Interviewer: A tyrosine stands out midway along an oily helical stretch of our target, a dual specificity protein phosphatase family protein from Thermodesulfobacteriota.

The target is: MSFFTEMRRLYLHFKYQGARKGMLAAYDKVARYVTGGPLTRFCRITKDLWIGGQPRGAGMRTLRARGITAVVNMRSEYDYPELAKLHELKYLRLPTDDNGAPALDDLAKGVRFIADEIEGGGRVYVHCWEGIGRSATMAAAYLVSKGSTPASAWKKIQRVRPFIRPTEAQTKRVEEYSELHC

The starting binder, a 66-residue minibinder with three helices, is: DEFFDEFLDEFEREFAGFISPSELRFIRNFLRDLFYAFENGGLTEEEFNRFMEDFRDRFFAFRASQ

Predicted starting complex, target first:
Amino acid sequence: MSFFTEMRRLYLHFKYQGARKGMLAAYDKVARYVTGGPLTRFCRITKDLWIGGQPRGAGMRTLRARGITAVVNMRSEYDYPELAKLHELKYLRLPTDDNGAPALDDLAKGVRFIADEIEGGGRVYVHCWEGIGRSATMAAAYLVSKGSTPASAWKKIQRVRPFIRPTEAQTKRVEEYSELHC
Amino acid sequence: DEFFDEFLDEFEREFAGFISPSELRFIRNFLRDLFYAFENGGLTEEEFNRFMEDFRDRFFAFRASQ
Repeated sequence: MSFFTEMRRLYLHFKYQGARKGMLAAYDKVARYVTGGPLTRFCRITKDLWIGGQPRGAGMRTLRARGITAVVNMRSEYDYPELAKLHELKYLRLPTDDNGAPALDDLAKGVRFIADEIEGGGRVYVHCWEGIGRSATMAAAYLVSKGSTPASAWKKIQRVRPFIRPTEAQTKRVEEYSELHC
Repeated sequence: DEFFDEFLDEFEREFAGFISPSELRFIRNFLRDLFYAFENGGLTEEEFNRFMEDFRDRFFAFRASQ
């Protein structure tokens, strides 16, 4: 990912969400470069469901130190099962194109994987590149499976991670998931 | 102001042991300047890119001097 591609991603937060949310997105990006993982404040949707961006550098060690036991990788552009295995992280990949909506079957698979891990005493990190679209969509589907409406699921996620920017396709997909799995 | 103060201690705790206090201050001052640039009329994408390139060059120069 080029320097300018990453700067454009940050610019869009400032432009479309304002300087305050832009600043929060900037700090979360800096955390991934510095620690390898997201800022804890912006990733903990529930005690055991966390979302964020792609782990970097020492990121697998950072995730383990924070009690993460399993990872759901939403990226179609990158796959790292051997690295996850090396760090004793259970690994599920649900490949979704950037700005695209996960397939309904993949949302169902992700919900089952997350639920099984949490019920077994684990903690799950769901990620894409920045943790603002694809991973937020997966987390919203999980919250819906636990009884939230789509609207309340998105509000809960936005309360924790104010700079998420799901696409219309992503929000519609959670509504579809809710209708099929009520 | 209150926005920056609320998050500063939490962010510093998360970054402790990964970067020095002077590096953290450098990053913090840069992000504050960026915040006010947007508050005072915003930036075009070209201006933003130039701002970010300047930060990158200054930060590397700062680290090289440590």

That tyrosine is the target's Tyr27. What kind of evidence are we discussing?

Designer: Every structure and outcome here is a computed view of the interface, with nothing measured in a lab. Each candidate mutates the binder and is compared with the current lead, initially the starting design.

Interviewer: Do Glu14 to Asp and Phe48 to Leu weaken or strengthen predicted binding?

Designer: They weaken it. Asp14 keeps the hydrogen bonds to target Thr40 and the salt bridge with target Arg66. Leu48 still touches the target's Leu10 and Tyr11 but loses Met7, so the smaller side chain may be the problem. The lead stays.

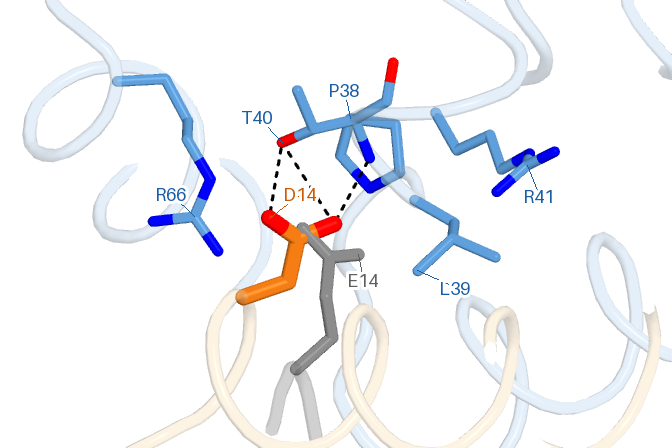
Glu14 to Asp near target Thr40 and Arg66, with the old side chain gray, the new one orange and target residues blue. Only one of the repeated predictions is pictured each time, with dashes for its possible hydrogen bonds; the description keeps to bonds found in a majority of the models.

Interviewer: Rate Phe3 to Trp with Phe18 to Tyr: helps, hurts or neutral?

Designer: The pair helps predicted binding and becomes the current lead. Both first-helix positions keep their target partners: Arg20, Met23 and Leu24 for Trp3, Val34 and Thr35 for Tyr18. Larger aromatics may cover these surfaces better, and binder Glu10 gains a hydrogen bond to target Tyr27. Neither mutation can take sole credit.

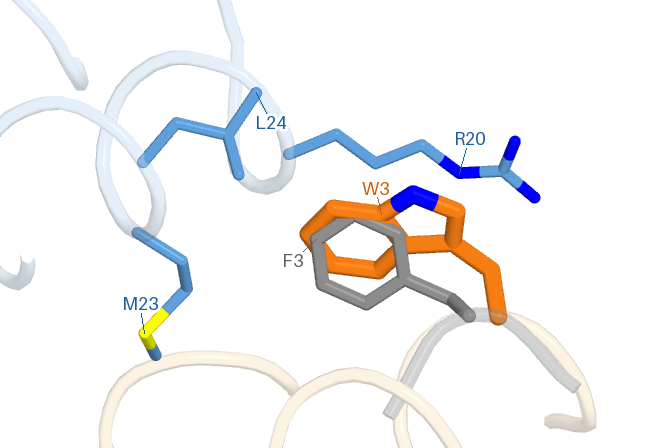
Phe3 to Trp beside target Arg20, Met23 and Leu24.

Interviewer: How does predicted binding shift, if at all, with Tyr18 to Leu and Phe48 to Leu?

Designer: Sharply downward. Leu18 lets go of the target's Val34 and Thr35, while Leu48, on the third helix, loses Met7 and Leu10 and holds only Tyr11. Leucine is hydrophobic but seems a poor substitute for these broad rings.

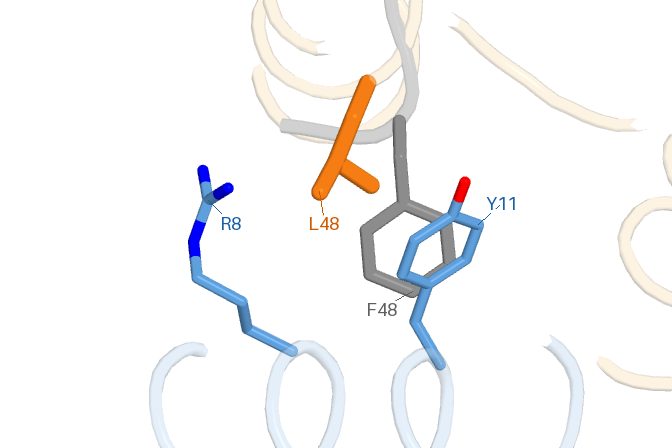
Phe48 to Leu near target Arg8 and Tyr11, with the old binder overlaid on the new pose.

Interviewer: Do Glu10 to Pro, Glu45 to Ile and Arg56 to Gln weaken or strengthen it?

Designer: They greatly weaken predicted binding. Pro10 loses the target's Tyr27 and Arg41, and proline tends to disrupt helices. Uncharged Ile45 forfeits the salt bridge with target Arg8, while Gln56 still meets target Phe3.

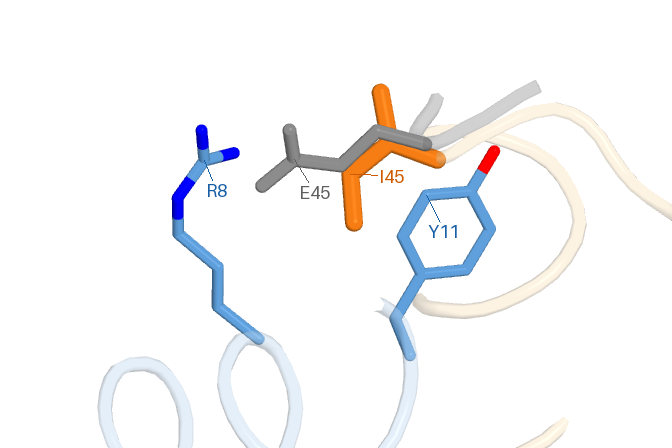
Glu45 to Ile beside target Arg8 and Tyr11.

Interviewer: How would you rate Leu31 to Met with Phe48 to Gln?

Designer: They hurt badly in the prediction, and the binder settles differently. Met31 adds target Ala26 to its Met23 contact. Gln48 hydrogen-bonds to target Tyr11 but abandons Met7 and Leu10, probably a poor trade on such an oily patch.

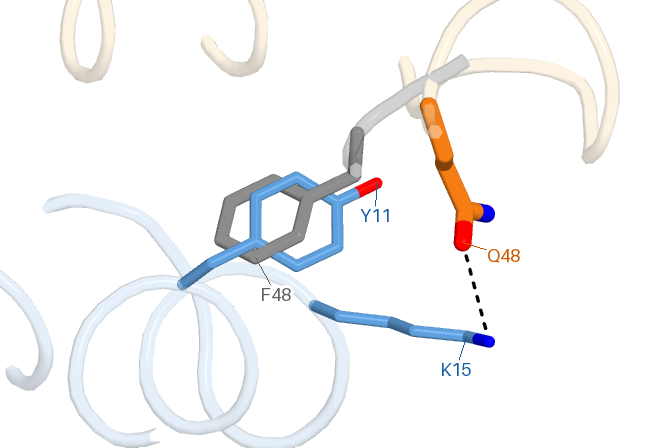
Phe48 to Gln near target Tyr11 and Lys15, with the old binder overlaid on the new pose.

Interviewer: Is there any shift with Phe7 to Ala and Glu14 to Asp?

Designer: Predicted binding shifts downward. Phe7 lies across the target's Met23, Leu24 and Tyr27, whereas tiny Ala7 touches only Arg41. Asp14 leaves target Tyr27 and hydrogen-bonds to the loop at Thr40, which apparently doesn't repay the lost hydrophobic cover.

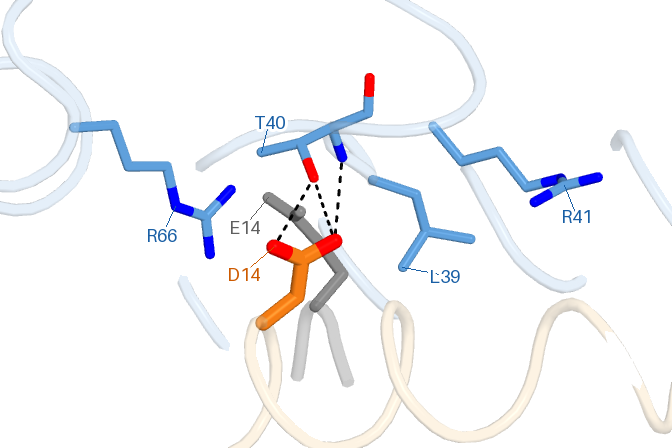
Glu14 to Asp near target Leu39, Thr40, Arg41 and Arg66, with the old binder overlaid on the new pose.

Interviewer: Phe38 to Leu and Met52 to His: weaker or stronger?

Designer: Much weaker by prediction, with no reliable placement of the binder, so the new contacts are unknown. In the lead, Phe38 rests against the target's Tyr11, Phe14 and Ala19, and Met52 against Met7. Shrinking one and making the other polar could undermine that hydrophobic surface.

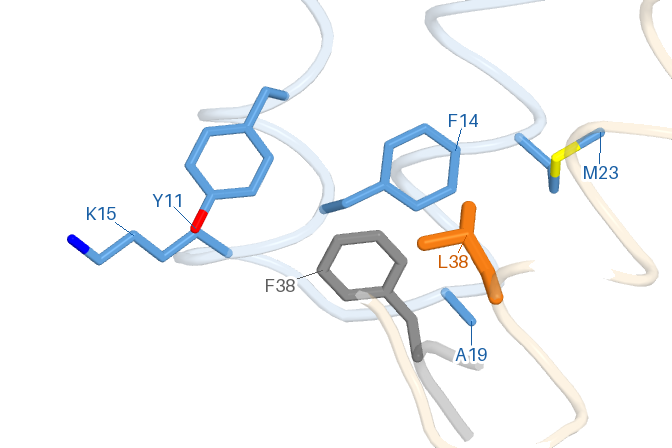
Phe38 to Leu with target Tyr11, Phe14, Ala19 and Met23.

Interviewer: Do Glu10 to Asn and Phe48 to Val help, hurt or do neither?

Designer: They are predicted to hurt considerably. Asn10 gives up the hydrogen bond to target Tyr27 and the salt bridge with Arg41. Val48 touches only target Tyr11, seemingly too short for Met7 and Leu10. This candidate can't separate the two effects.

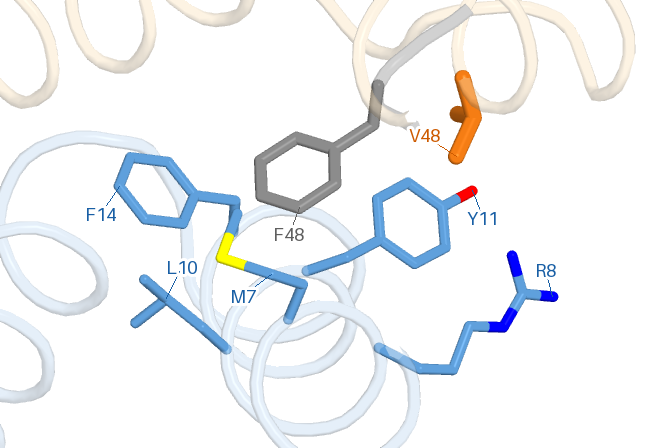
Phe48 to Val among target Met7, Leu10, Tyr11 and Phe14.

Interviewer: Where does binding go with Phe35 to Ile, Glu39 to Lys and Phe48 to Tyr?

Designer: Far down, in the prediction. Ile35 retains the target's Ala19 and Met23, but Lys39 loses Ala19. Tyr48 hydrogen-bonds to the backbone of target Met7 and loses Leu10, hinting that a hydroxyl seats the ring less well.

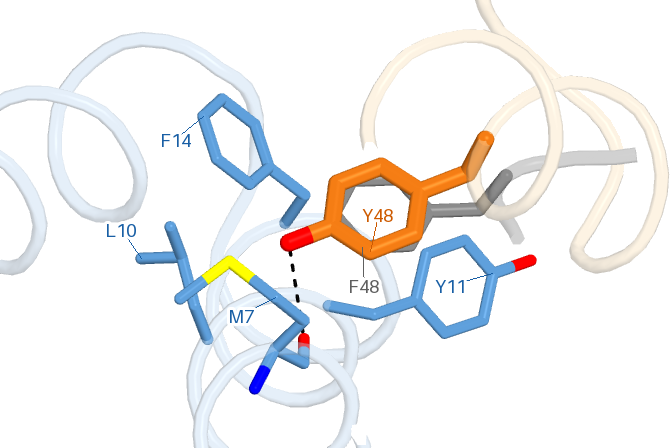
Phe48 to Tyr among target Met7, Leu10, Tyr11 and Phe14.

Interviewer: Do Glu10 to Leu and Phe48 to Glu weaken or strengthen the interaction?

Designer: They weaken predicted binding severely, and the binder moves. Leu10 loses target Tyr27 and only grazes Arg41. Glu48 forms salt bridges with the target's Arg8 and Lys15 but leaves Met7 and Leu10, while binder Glu45 loses its own bridge to Arg8. Charge pairing seems not to replace buried hydrophobic surface.

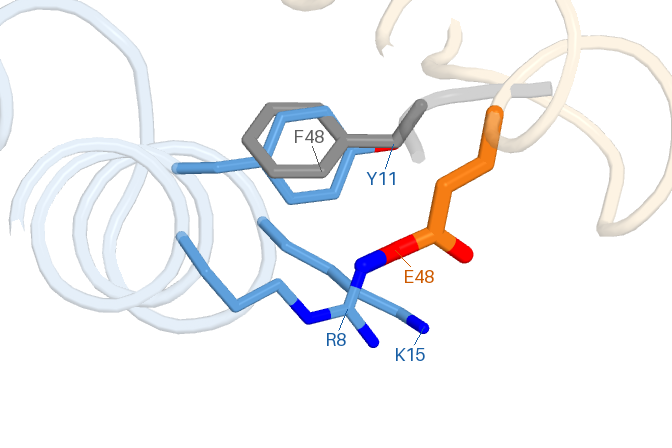
Phe48 to Glu near target Arg8, Tyr11 and Lys15, with the old binder overlaid on the new pose.

Interviewer: Your rating for Trp3 to Tyr with Tyr18 to Leu?

Designer: They hurt predicted binding a great deal. Tyr3 hydrogen-bonds to target Arg20 but loses Met23 and Leu24, which the wider tryptophan covers. Leu18 keeps the target's Val34 and Thr35 here, so the contacts point more toward position 3, without isolating it.

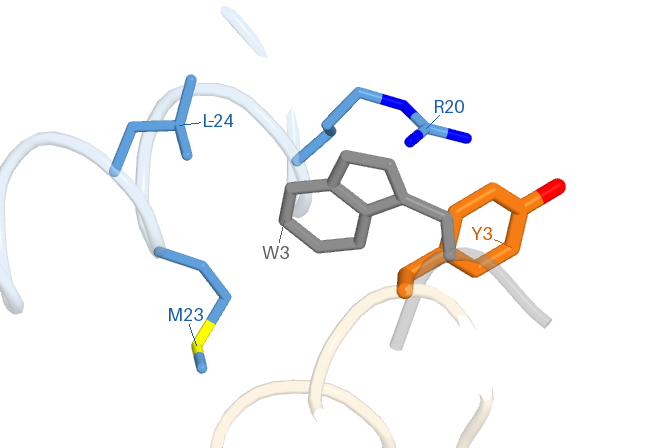
Trp3 to Tyr beside target Arg20, Met23 and Leu24.

Interviewer: Can you tell me how binding shifts with Leu34 to Gln and Met52 to Ile?

Designer: It is predicted to fall steeply. Polar Gln34, on the second helix, loses leucine's contact with target Phe14. Ile52 keeps target Met7, but binder Phe48 loses it and binder Phe38 leaves target Tyr11 and Ala19, suggesting a disturbed hydrophobic cluster.

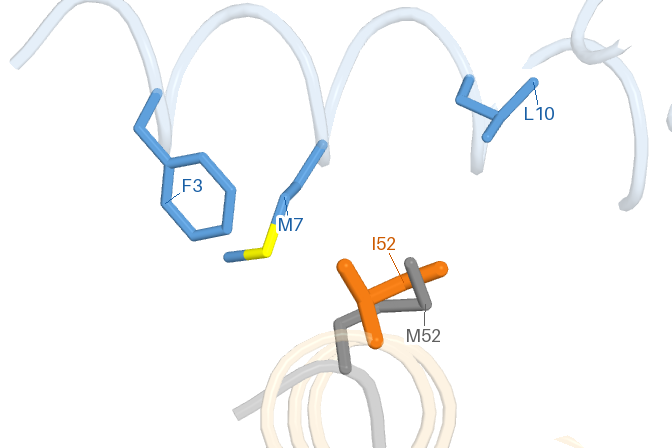
Met52 to Ile near target Phe3, Met7 and Leu10.

Interviewer: Glu10 to Asn with Asn49 to Ile: does that weaken or strengthen binding?

Designer: It strengthens predicted binding, and this becomes the current lead. Asn49 only brushes the target's Phe4 and Met7, whereas Ile49 nestles against both, plausibly suiting their nonpolar side chains. Asn10 loses the salt bridge with target Arg41 but has a backbone hydrogen bond with Tyr27. That bridge looks dispensable, and the earlier Asn10 setback may owe more to Val48.

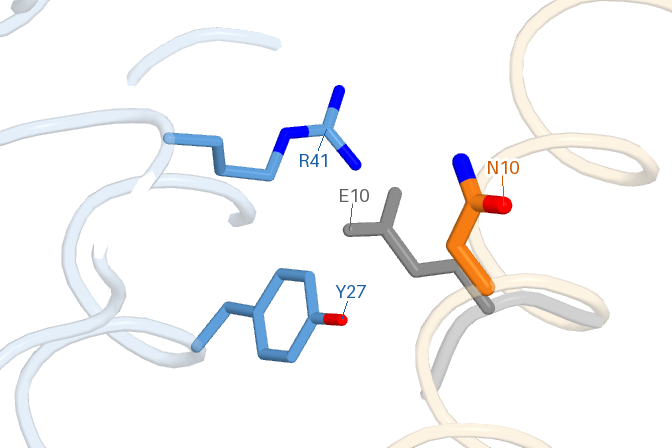
Glu10 to Asn beside target Tyr27 and Arg41.

Interviewer: Rate Phe38 to Ile, Glu45 to Val and Arg56 to Leu together.

Designer: They hurt heavily in the prediction. Ile38 keeps the target's Phe14 and Ala19 but loses Tyr11. Val45 still touches target Arg8 but can't form the salt bridge, and Leu56 stays on target Phe3. The missing ring, the missing charge or both could be responsible.

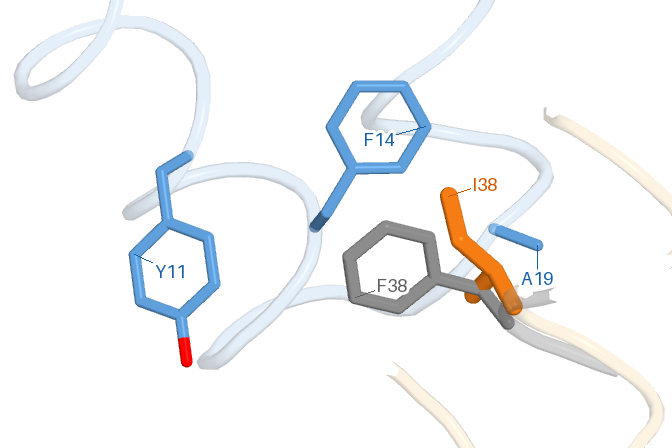
Phe38 to Ile beside target Tyr11, Phe14 and Ala19.

Interviewer: Does binding move with Leu34 to His and Phe48 to Tyr?

Designer: Predicted binding moves well downward. His34 loses the target's Phe14 and Met23, and Tyr48 again loses Leu10. Both mutations add polarity where the target appears to prefer plain hydrocarbon.

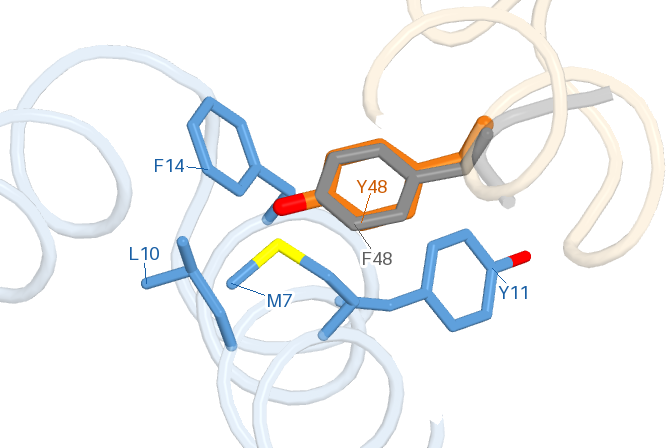
Phe48 to Tyr amid target Met7, Leu10, Tyr11 and Phe14.

Interviewer: Do Ile19 to Leu, Leu31 to Phe and Phe55 to Tyr weaken or strengthen it?

Designer: They strengthen predicted binding, and all three join the current lead. Leu31 meets only target Met23, while Phe31 also spans Ala26, Tyr27 and Val30, probably filling spare room along that helix. Leu19, in a loop, picks up target Val34. Position 55 has no lasting target contact either way. The gain belongs to the set.

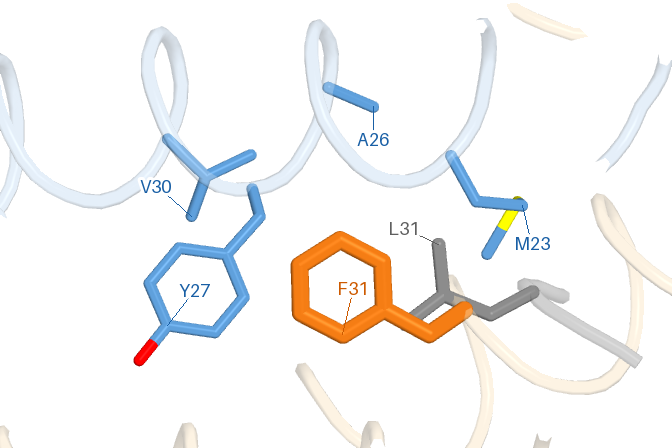
Leu31 to Phe beside target Met23, Ala26, Tyr27 and Val30.

Interviewer: Phe35 to Val and Arg56 to Lys: helpful, harmful or neutral?

Designer: Very harmful to predicted binding. Val35 still touches target Met23 and Lys56 target Phe3, so their own contacts don't explain it. Binder Trp3, Leu19 and Ile27 lose target Leu24, Val34 and Val30 respectively, so perhaps Phe35's bulk braces the wider interface.

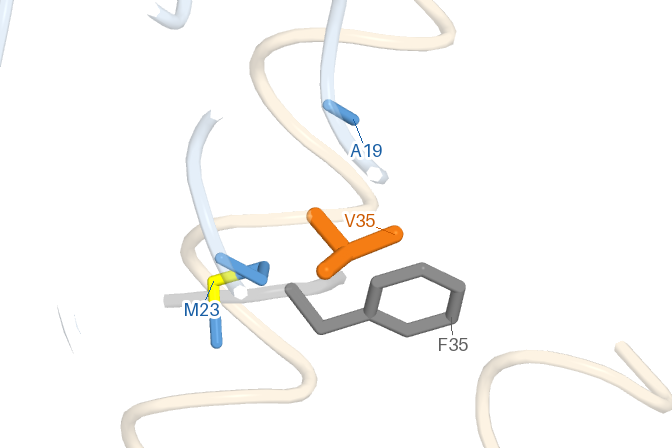
Phe35 to Val near target Ala19 and Met23.

Interviewer: What shift, if any, comes with Phe15 to Lys, Phe30 to Gln and Ile49 to Thr?

Designer: A large predicted drop. Lys15 gains a hydrogen bond to target Thr35 but loses Tyr27, and binder Asn10 and Glu14 lose their hydrogen bonds to that tyrosine. Thr49 keeps target Phe4 but loses Met7. Position 30 stays off the target. Less hydrophobic cover is the likely cost.

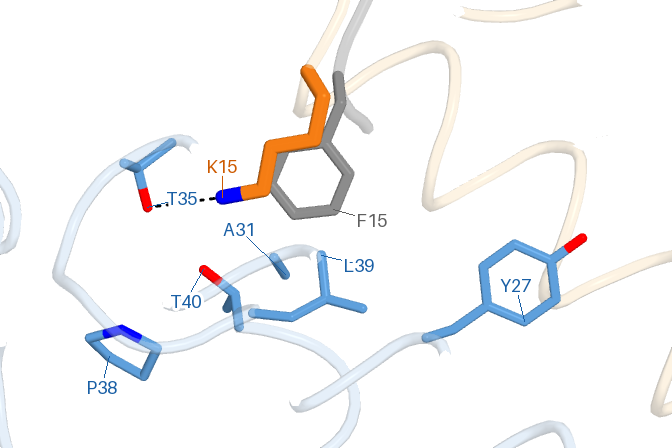
Phe15 to Lys near target Tyr27, Ala31 and Thr35.

Interviewer: Which design comes out best overall?

Designer: The current lead, carrying Trp3, Asn10, Tyr18, Leu19, Phe31, Ile49 and Tyr55. Its interface is confidently modelled, and its predicted binding is far better than the starting design's.

Its sequence is: DEWFDEFLDNFEREFAGYLSPSELRFIRNFFRDLFYAFENGGLTEEEFIRFMEDYRDRFFAFRASQ

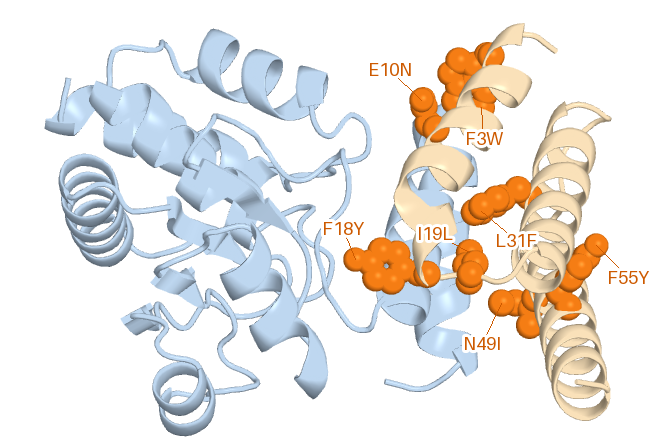
The final complex, with the target pale blue, the binder pale orange and side chains differing from the start as orange spheres.

Interviewer: What does this target want from a binder?

Designer: The predictions favor broad hydrophobic coverage of two helical stretches. Along the target's Arg20 to Thr35, they favor large binder aromatics: Trp3, Phe7, Phe11, Phe15, Tyr18, Phe31 and Phe35, with Leu19 against target Val34. Several of these rings surround target Tyr27, which also hydrogen-bonds with binder Asn10 and Glu14.

Along the target's Phe3 to Phe14, they favor binder Phe38 and Phe48, supported by nonpolar Leu34, Ile49 and Met52. An acidic residue at binder position 45 pairs with target Arg8.

They disfavor shrinking those rings, putting proline in the first helix, and trading hydrophobic contact for a hydrogen bond or salt bridge. Every candidate replacing binder Phe48 fares worse, even with tyrosine. Since mutations always come in groups, each single-position preference remains an inference.